Designing a nanobody against the bacterial sulfur carrier protein ThiS

Target sequence: MTTLVTVNGDIVAFEDAATLGDVVARTVAKPDGSHSDRGIAVAVNQLVIPRADWHTTPLRADDKIEIITAVQGG

Starting nanobody, numbered sequentially along the chain: EVQLVESGGGLVQPGGSLTLSCAASGSDRIFAYMAWYRQAPGKKRELVAEISAGGIAKYMDSVKGRFTISRDNAKNSVYLQMNSLRAEDTAVYYCAAFEPLGPRALTVHWGQGTLVTVSS

This is the structural model for those sequences.
Amino acid sequence: MTTLVTVNGDIVAFEDAATLGDVVARTVAKPDGSHSDRGIAVAVNQLVIPRADWHTTPLRADDKIEIITAVQGG
Amino acid sequence: EVQLVESGGGLVQPGGSLTLSCAASGSDRIFAYMAWYRQAPGKKRELVAEISAGGIAKYMDSVKGRFTISRDNAKNSVYLQMNSLRAEDTAVYYCAAFEPLGPRALTVHWGQGTLVTVSS
Repeated sequence: MTTLVTVNGDIVAFEDAATLGDVVARTVAKPDGSHSDRGIAVAVNQLVIPRADWHTTPLRADDKIEIITAVQGG
Repeated sequence: EVQLVESGGGLVQPGGSLTLSCAASGSDRIFAYMAWYRQAPGKKRELVAEISAGGIAKYMDSVKGRFTISRDNAKNSVYLQMNSLRAEDTAVYYCAAFEPLGPRALTVHWGQGTLVTVSS
């Protein structure tokens, strides 16, 4: 069964068994083929999820996911 | 470019039946999944039923045994047969179609909605 979640305010769908890691991978992929998950903070329903747990965190319907890219020092 | 048009909503008495239909245009592709969602006044949108391209259907608990989802891949259409309707089934019903966007991710397309009112 597909799962609908909110990622940075936008409704996005994922197939069954998708994880927070899949959400991050989709979000940081750029049209030019580059991507980086360095300096990224991820919260699910206002609870920060450590990077080590992303690929083991299942998605639940209506989860509110915030992906925040930290500003890199100059 | 993909457009979904629902039909079949209306006013019905408790215990009655309705059939909802949804036709997709703007794509010749078979969608990976099609689904019906509903949203009652003041409530969040919820999944009612979903069907895969291969015909595997899944339902929310409160509609099991009363609702049947089906699809016609040749017409890019999905249907919802609703029997034994209750006041709690009153909602705007939305058709959804899902296309693969990459590994595990899907693009969702929504219809405009069709109102079902179950009232005496």

All structures and effects on binding described here were computational predictions, not measurements.

1. Y33->N/E50->K was predicted to make the binder hold the target far less well than the starting design, which remained the template, the best design so far. Binder Y33 in CDR1 had rested against target T2 and E15, while E50 in CDR2 had touched target M1 and hydrogen-bonded to T2. The variant could not be placed reliably. Losing the ring or reversing the charge could each have been responsible.

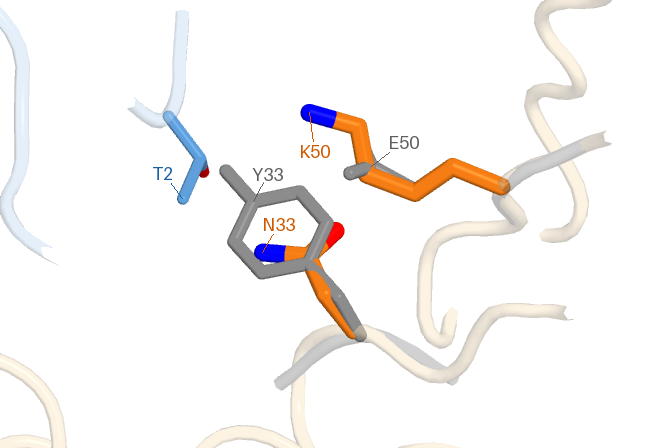
Y33->N/E50->K near target T2, with the old binder laid onto the new pose, old side chains in gray, new ones in orange and target residues in blue. In every panel, a dashed line is a polar contact in that particular model; the description keeps to bonds found in a majority of the models.

2. R104->Y greatly strengthened predicted binding and became the template. In CDR3, arginine had touched target A18 and formed a salt bridge with D22. Tyrosine kept the backbone hydrogen bond to target E15 and lay against A17, A18 and D22, suggesting that this patch suited a flat ring better than a flexible, charged side chain. Binder Y33 also gained a hydrogen bond to target E15.

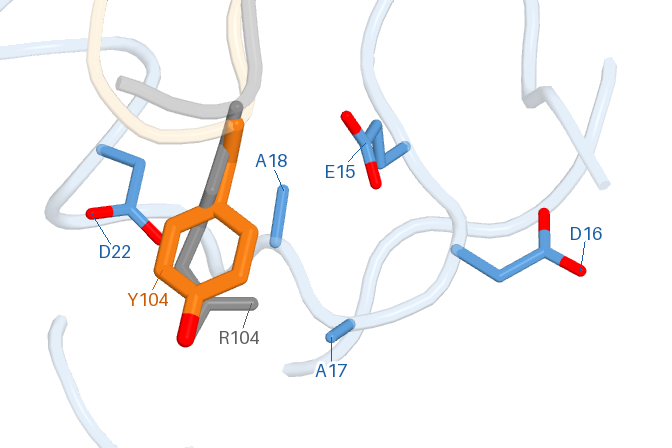
R104->Y beside target E15, A17, A18 and D22.

3. The Y33->L/F98->I variant was modelled as binding far less tightly than the template. Binder Y33 had contacted target M1, T2 and E15, and F98 in CDR3 had covered target T2, L4 and A13. No dependable pose emerged. Both replacements were hydrophobic, so the missing feature may have been ring shape or the tyrosine hydroxyl.

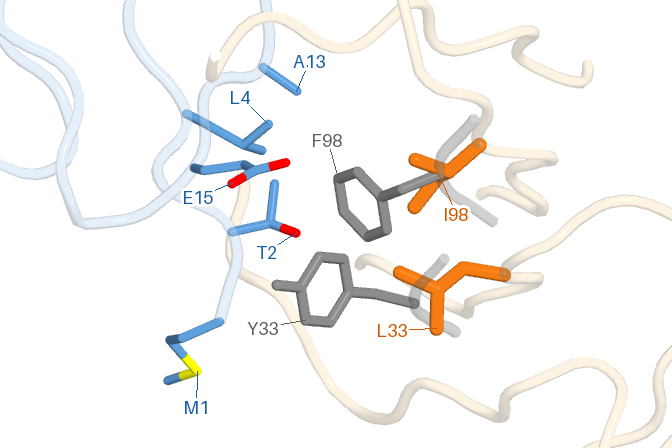
Y33->L/F98->I with target M1, T2, L4, A13 and E15.

4. Following E50->Q/L101->Y, the binder was expected to bind less tightly. Its Q50 retained the hydrogen bonds to target T2, and Y101 in CDR3 met target R26 as leucine had. The contacts did not explain the loss.

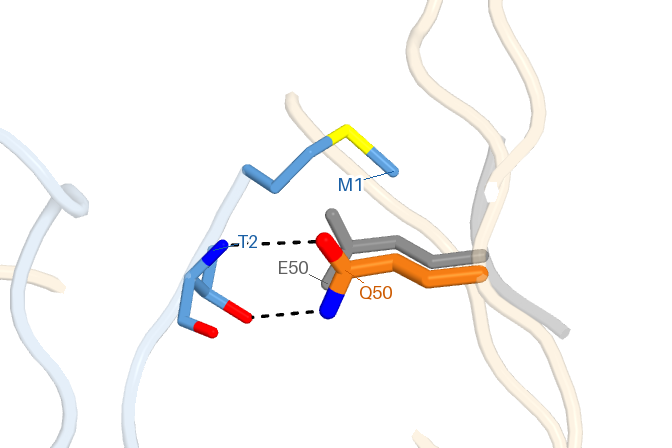
E50->Q beside target M1 and T2.

5. L106->M made predicted binding far worse. In CDR3, leucine had nestled among target T2, A13, F14 and E15, with a backbone hydrogen bond to A13. This change alone left the pose uncertain. Methionine is similarly hydrophobic but unbranched and more flexible, so these target strands probably required a particular shape.

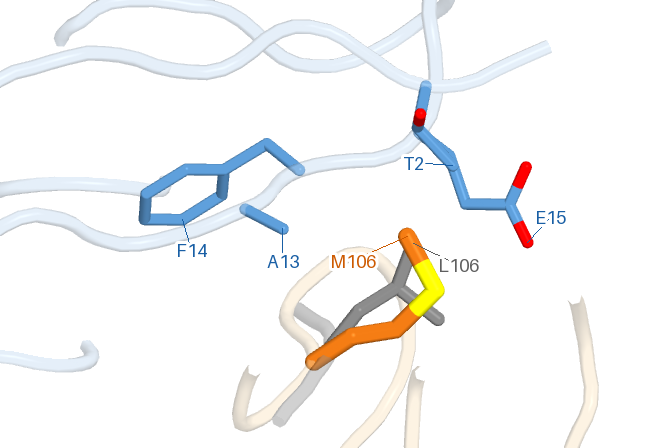
L106->M among target T2, A13, F14 and E15.

6. K58->E left computed binding essentially unchanged and was not kept. Both side chains at this CDR2 position touched target M1. Tolerance of a charge reversal suggested that the contact depended little on charge.

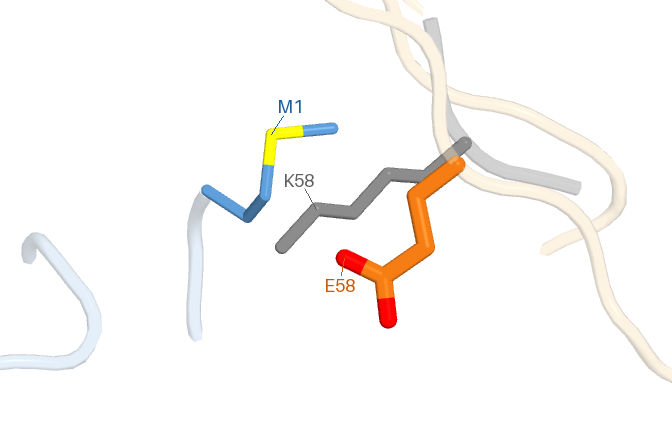
K58->E next to target M1.

7. The A57->T/K58->D/P103->G variant was predicted to bind more tightly than the template and replaced it. Binder D58 still touched target M1, while positions 57 in CDR2 and 103 in CDR3 made no consistent contact before or after. Binder Y104 gained packing against target E15, and binder L101 lost contact with target R26. Glycine may have let CDR3 settle differently, but no single change could be credited.

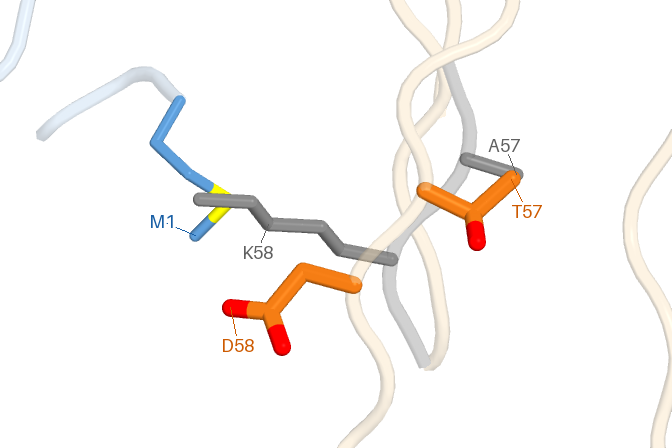
A57->T/K58->D with target M1.

8. After Y33->M/Y104->T, the binder was expected to bind far less tightly. Its tyrosines had both contacted target E15, with Y33 also reaching M1 and T2, and Y104 reaching A17, A18 and D22. Without them, no convincing pose formed. Methionine lacked the hydroxyl and threonine the broad ring, and either loss could have mattered.

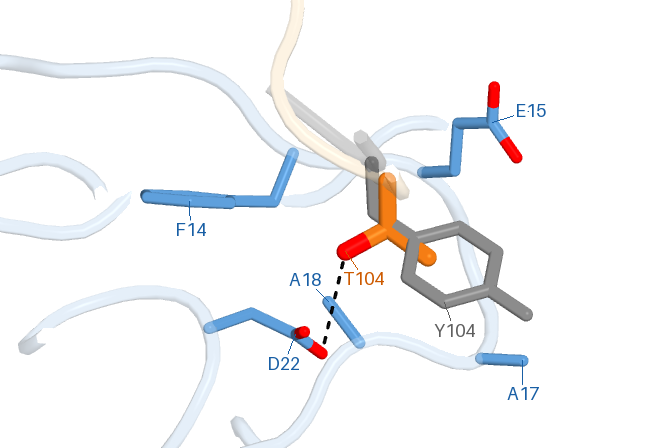
Y104->T near target E15, A17, A18 and D22.

9. E50->D/L106->I made the binder far worse in predicted binding, and its position on the target became uncertain. Both changes were chemically conservative. However, the shorter aspartate might not have reached target T2 to hydrogen-bond, and isoleucine, which branches closer to the backbone, might have fitted poorly beside target A13 and F14.

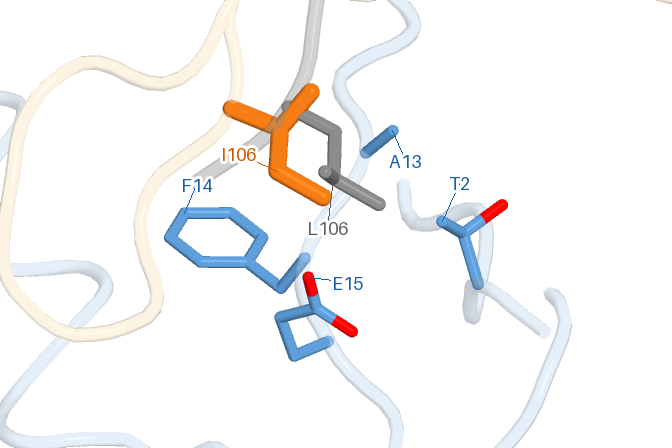
L106->I with target T2, A13, F14 and E15.

10. F98->Y/Y104->N greatly weakened modelled binding. Binder Y98 kept target T2 and A13 but lost L4. Binder N104 hydrogen-bonded to the backbone of target E15 but gave up the ring's packing against E15, A17, A18 and D22. The added polar groups apparently could not make up for the lost surface contact.

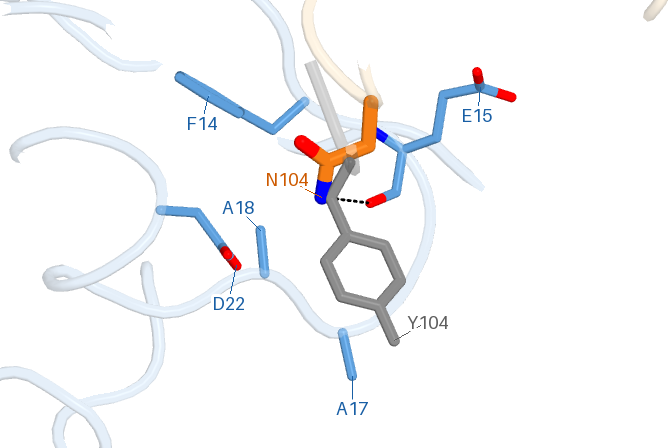
Y104->N beside target E15, A17, A18 and D22.

11. The D58->E/F98->W/Y104->H variant was computed to bind far less tightly than the template and had no trustworthy pose. Glutamate at binder position 58 had been tolerated earlier, which cast suspicion on the ring changes. Tryptophan may have crowded target T2, L4 and A13, or histidine may have covered A17 and A18 poorly.

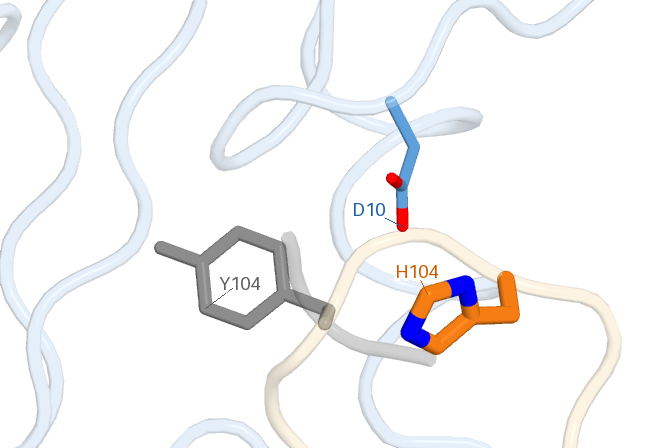
Y104->H with target D10, the old binder laid onto the new pose.

12. Following G102->F/T107->I, the binder was predicted to bind more tightly, and both CDR3 changes entered the template. Where glycine had made no lasting contact, F102 lay against target R26 and A29. Binder L101 and the backbone of L106 also engaged target R26, although binder Y104 lost target D22. Position 107 had no consistent contact either way. A ring against arginine and alanine was a plausible source of the gain, but it was not tested alone.

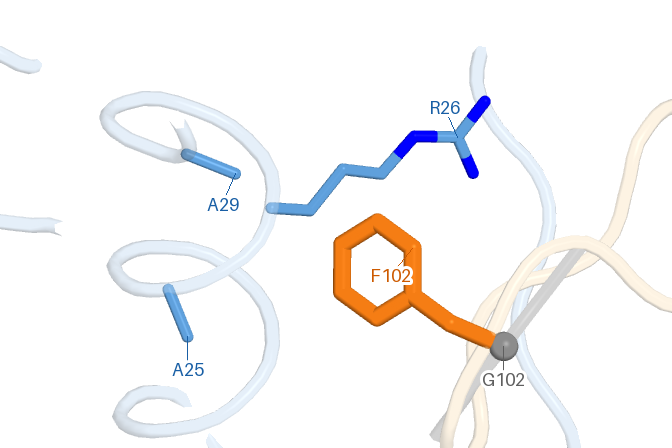
G102->F near target A25, R26 and A29.

13. Y33->T/I56->W made computed binding worse. Binder T33 still touched target T2 but lost M1 and the hydrogen bond to E15, probably for lack of reach. In CDR2, I56 had only grazed target M1, and the larger tryptophan found no stable contact in return.

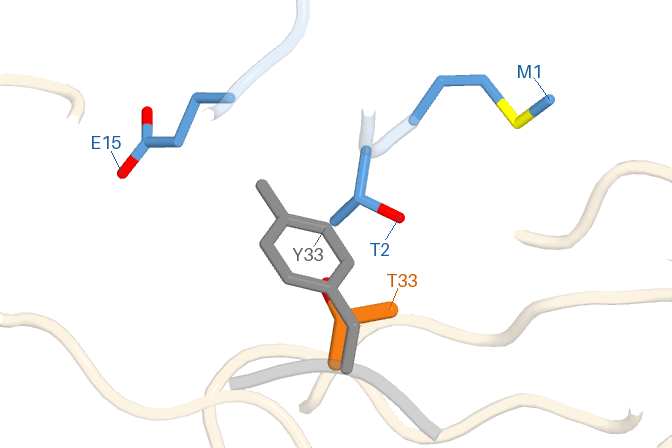
Y33->T with target M1, T2 and E15.

14. D28->S/A105->I/V108->I sharply weakened predicted binding. Position 28 in CDR1 made no regular contact. In CDR3, I105 kept target F14 and added R26, while position 108 shifted from target A13 to L4. Meanwhile, binder L101 and F102 both lost target R26, and F102 also lost A29. The extra bulk may have displaced that part of the loop.

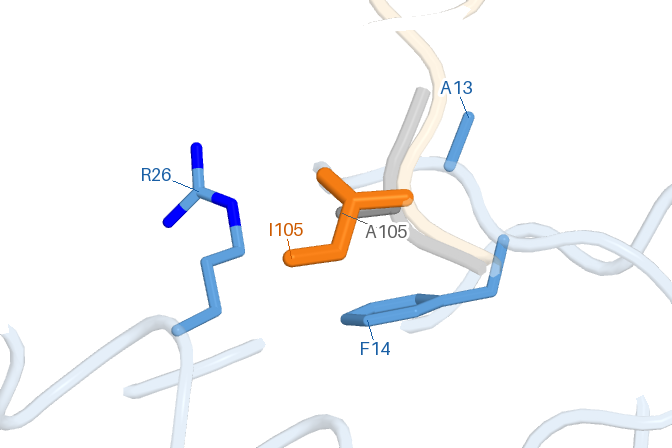
A105->I beside target A13, F14 and R26.

15. The Y33->K/I56->T variant was expected to bind less tightly than the template. Binder K33 formed a salt bridge with target E15 and a hydrogen bond to T2, but the tyrosine's packing disappeared, and T56 made no persistent contact. Binder F98 also lost target L4, and binder L106 lost target T2. A favorable charge pair seemed insufficient to replace a close fit.

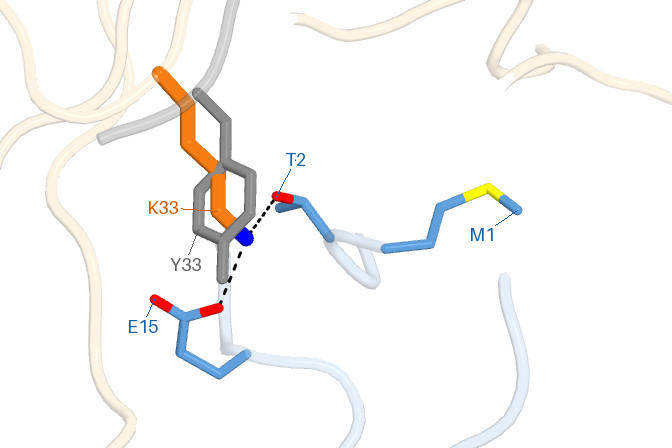
Y33->K near target M1, T2 and E15.

16. After F102->G/Y104->R, which restored two starting residues, the binder was modelled as binding far less tightly. Glycine gave up target R26 and A29. Arginine kept target A17, A18 and the backbone hydrogen bond to E15, but no longer packed against E15. This agreed with the earlier gains without separating the two rings' contributions.

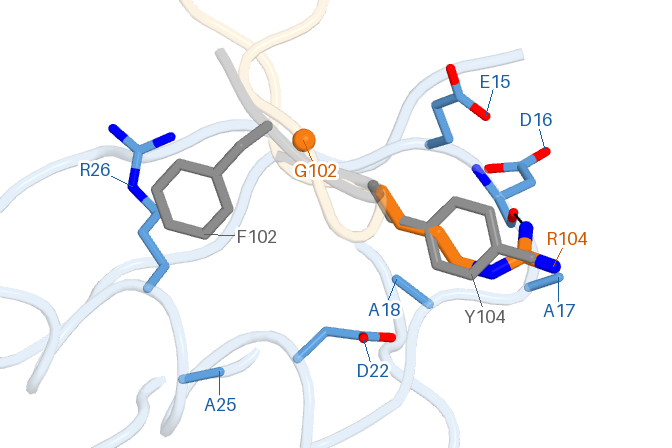
F102->G/Y104->R with target E15, A17, A18, D22 and R26.

17. F98->T/L101->Q worsened predicted binding. Binder T98 only brushed target T2, where phenylalanine had spanned T2, L4 and A13. Binder Q101 exchanged packing against target R26 for a hydrogen bond, while the backbone of binder L106 lost its own bond to that arginine. Reduced hydrophobic coverage was a likely cost.

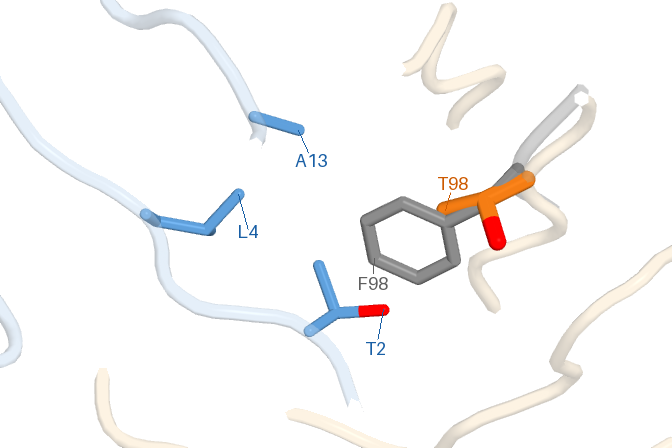
F98->T beside target T2, L4 and A13.

18. Y104->V/L106->W severely weakened computed binding and left no well-defined pose. Valine was probably too small to cover target E15, A17 and A18, while tryptophan may have been too large for leucine's place beside target A13 and F14. Their effects could not be separated.

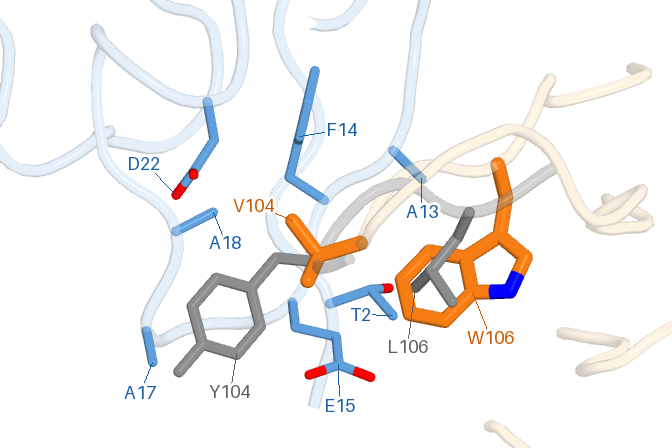
Y104->V/L106->W with target T2, A13, F14, E15, A17 and A18.

19. The T57->V/A105->S/L106->Y variant was predicted to bind far less tightly than the template. Binder Y106 retained leucine's contacts and added a hydrogen bond to target E15. Binder S105 kept target F14 and reached R26, and position 57 lost only a faint contact with target M1. The contacts did not account for so large a drop, although burying polar groups may have carried a cost.

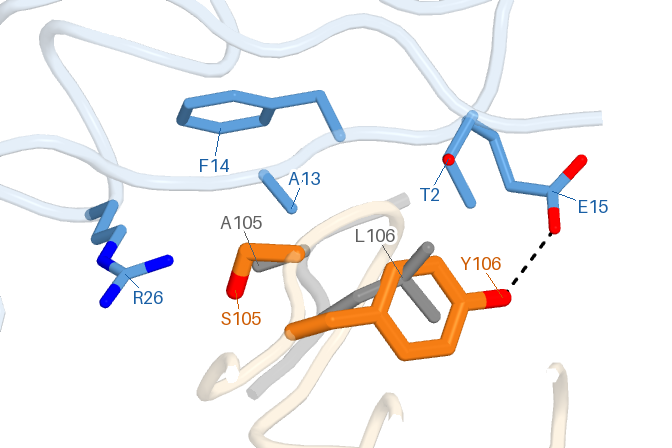
A105->S/L106->Y among target T2, A13, F14, E15 and R26.

The best design overall was variant 12, which carried A57->T/K58->D/G102->F/P103->G/R104->Y/T107->I. It had a confidently modelled interface and was predicted to bind far better than the starting nanobody.

Final sequence: EVQLVESGGGLVQPGGSLTLSCAASGSDRIFAYMAWYRQAPGKKRELVAEISAGGITDYMDSVKGRFTISRDNAKNSVYLQMNSLRAEDTAVYYCAAFEPLFGYALIVHWGQGTLVTVSS

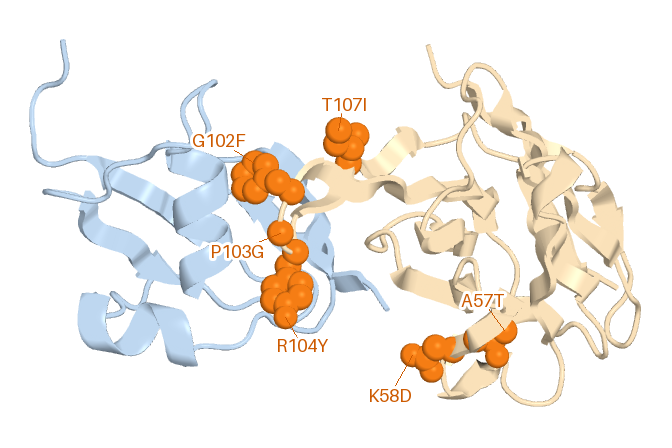
The final complex, with the target in pale blue, the binder in pale orange and side chains that differ from the start as orange spheres.

Against ThiS, the predictions favored a closely fitted, aromatic and hydrophobic CDR3. Single changes gave the clearest evidence, supporting tyrosine at binder position 104, over target E15, A17 and A18, and leucine at 106, against target T2, A13, F14 and E15. Both residues also hydrogen-bonded to the target backbone through their own.

Combined changes suggested further preferences. Binder F98 covered the target strands, L101 and F102 met target R26, and a small A105 sat against target F14. Near the target's N-terminus, binder Y33 supplied both packing and a hydrogen bond to target E15, while binder E50 hydrogen-bonded to target T2. Binder position 58 accepted either charge. The framework contacts, Y37 and W110 with target L4 and K44 with target D62, were never varied.

The predictions disfavored variants that removed or altered the rings at binder positions 33, 98 and 104, replaced E50 or L106 even conservatively, or added bulk at 105 and 108 together. New hydrogen bonds or salt bridges did not rescue variants that gave up the packing of those rings.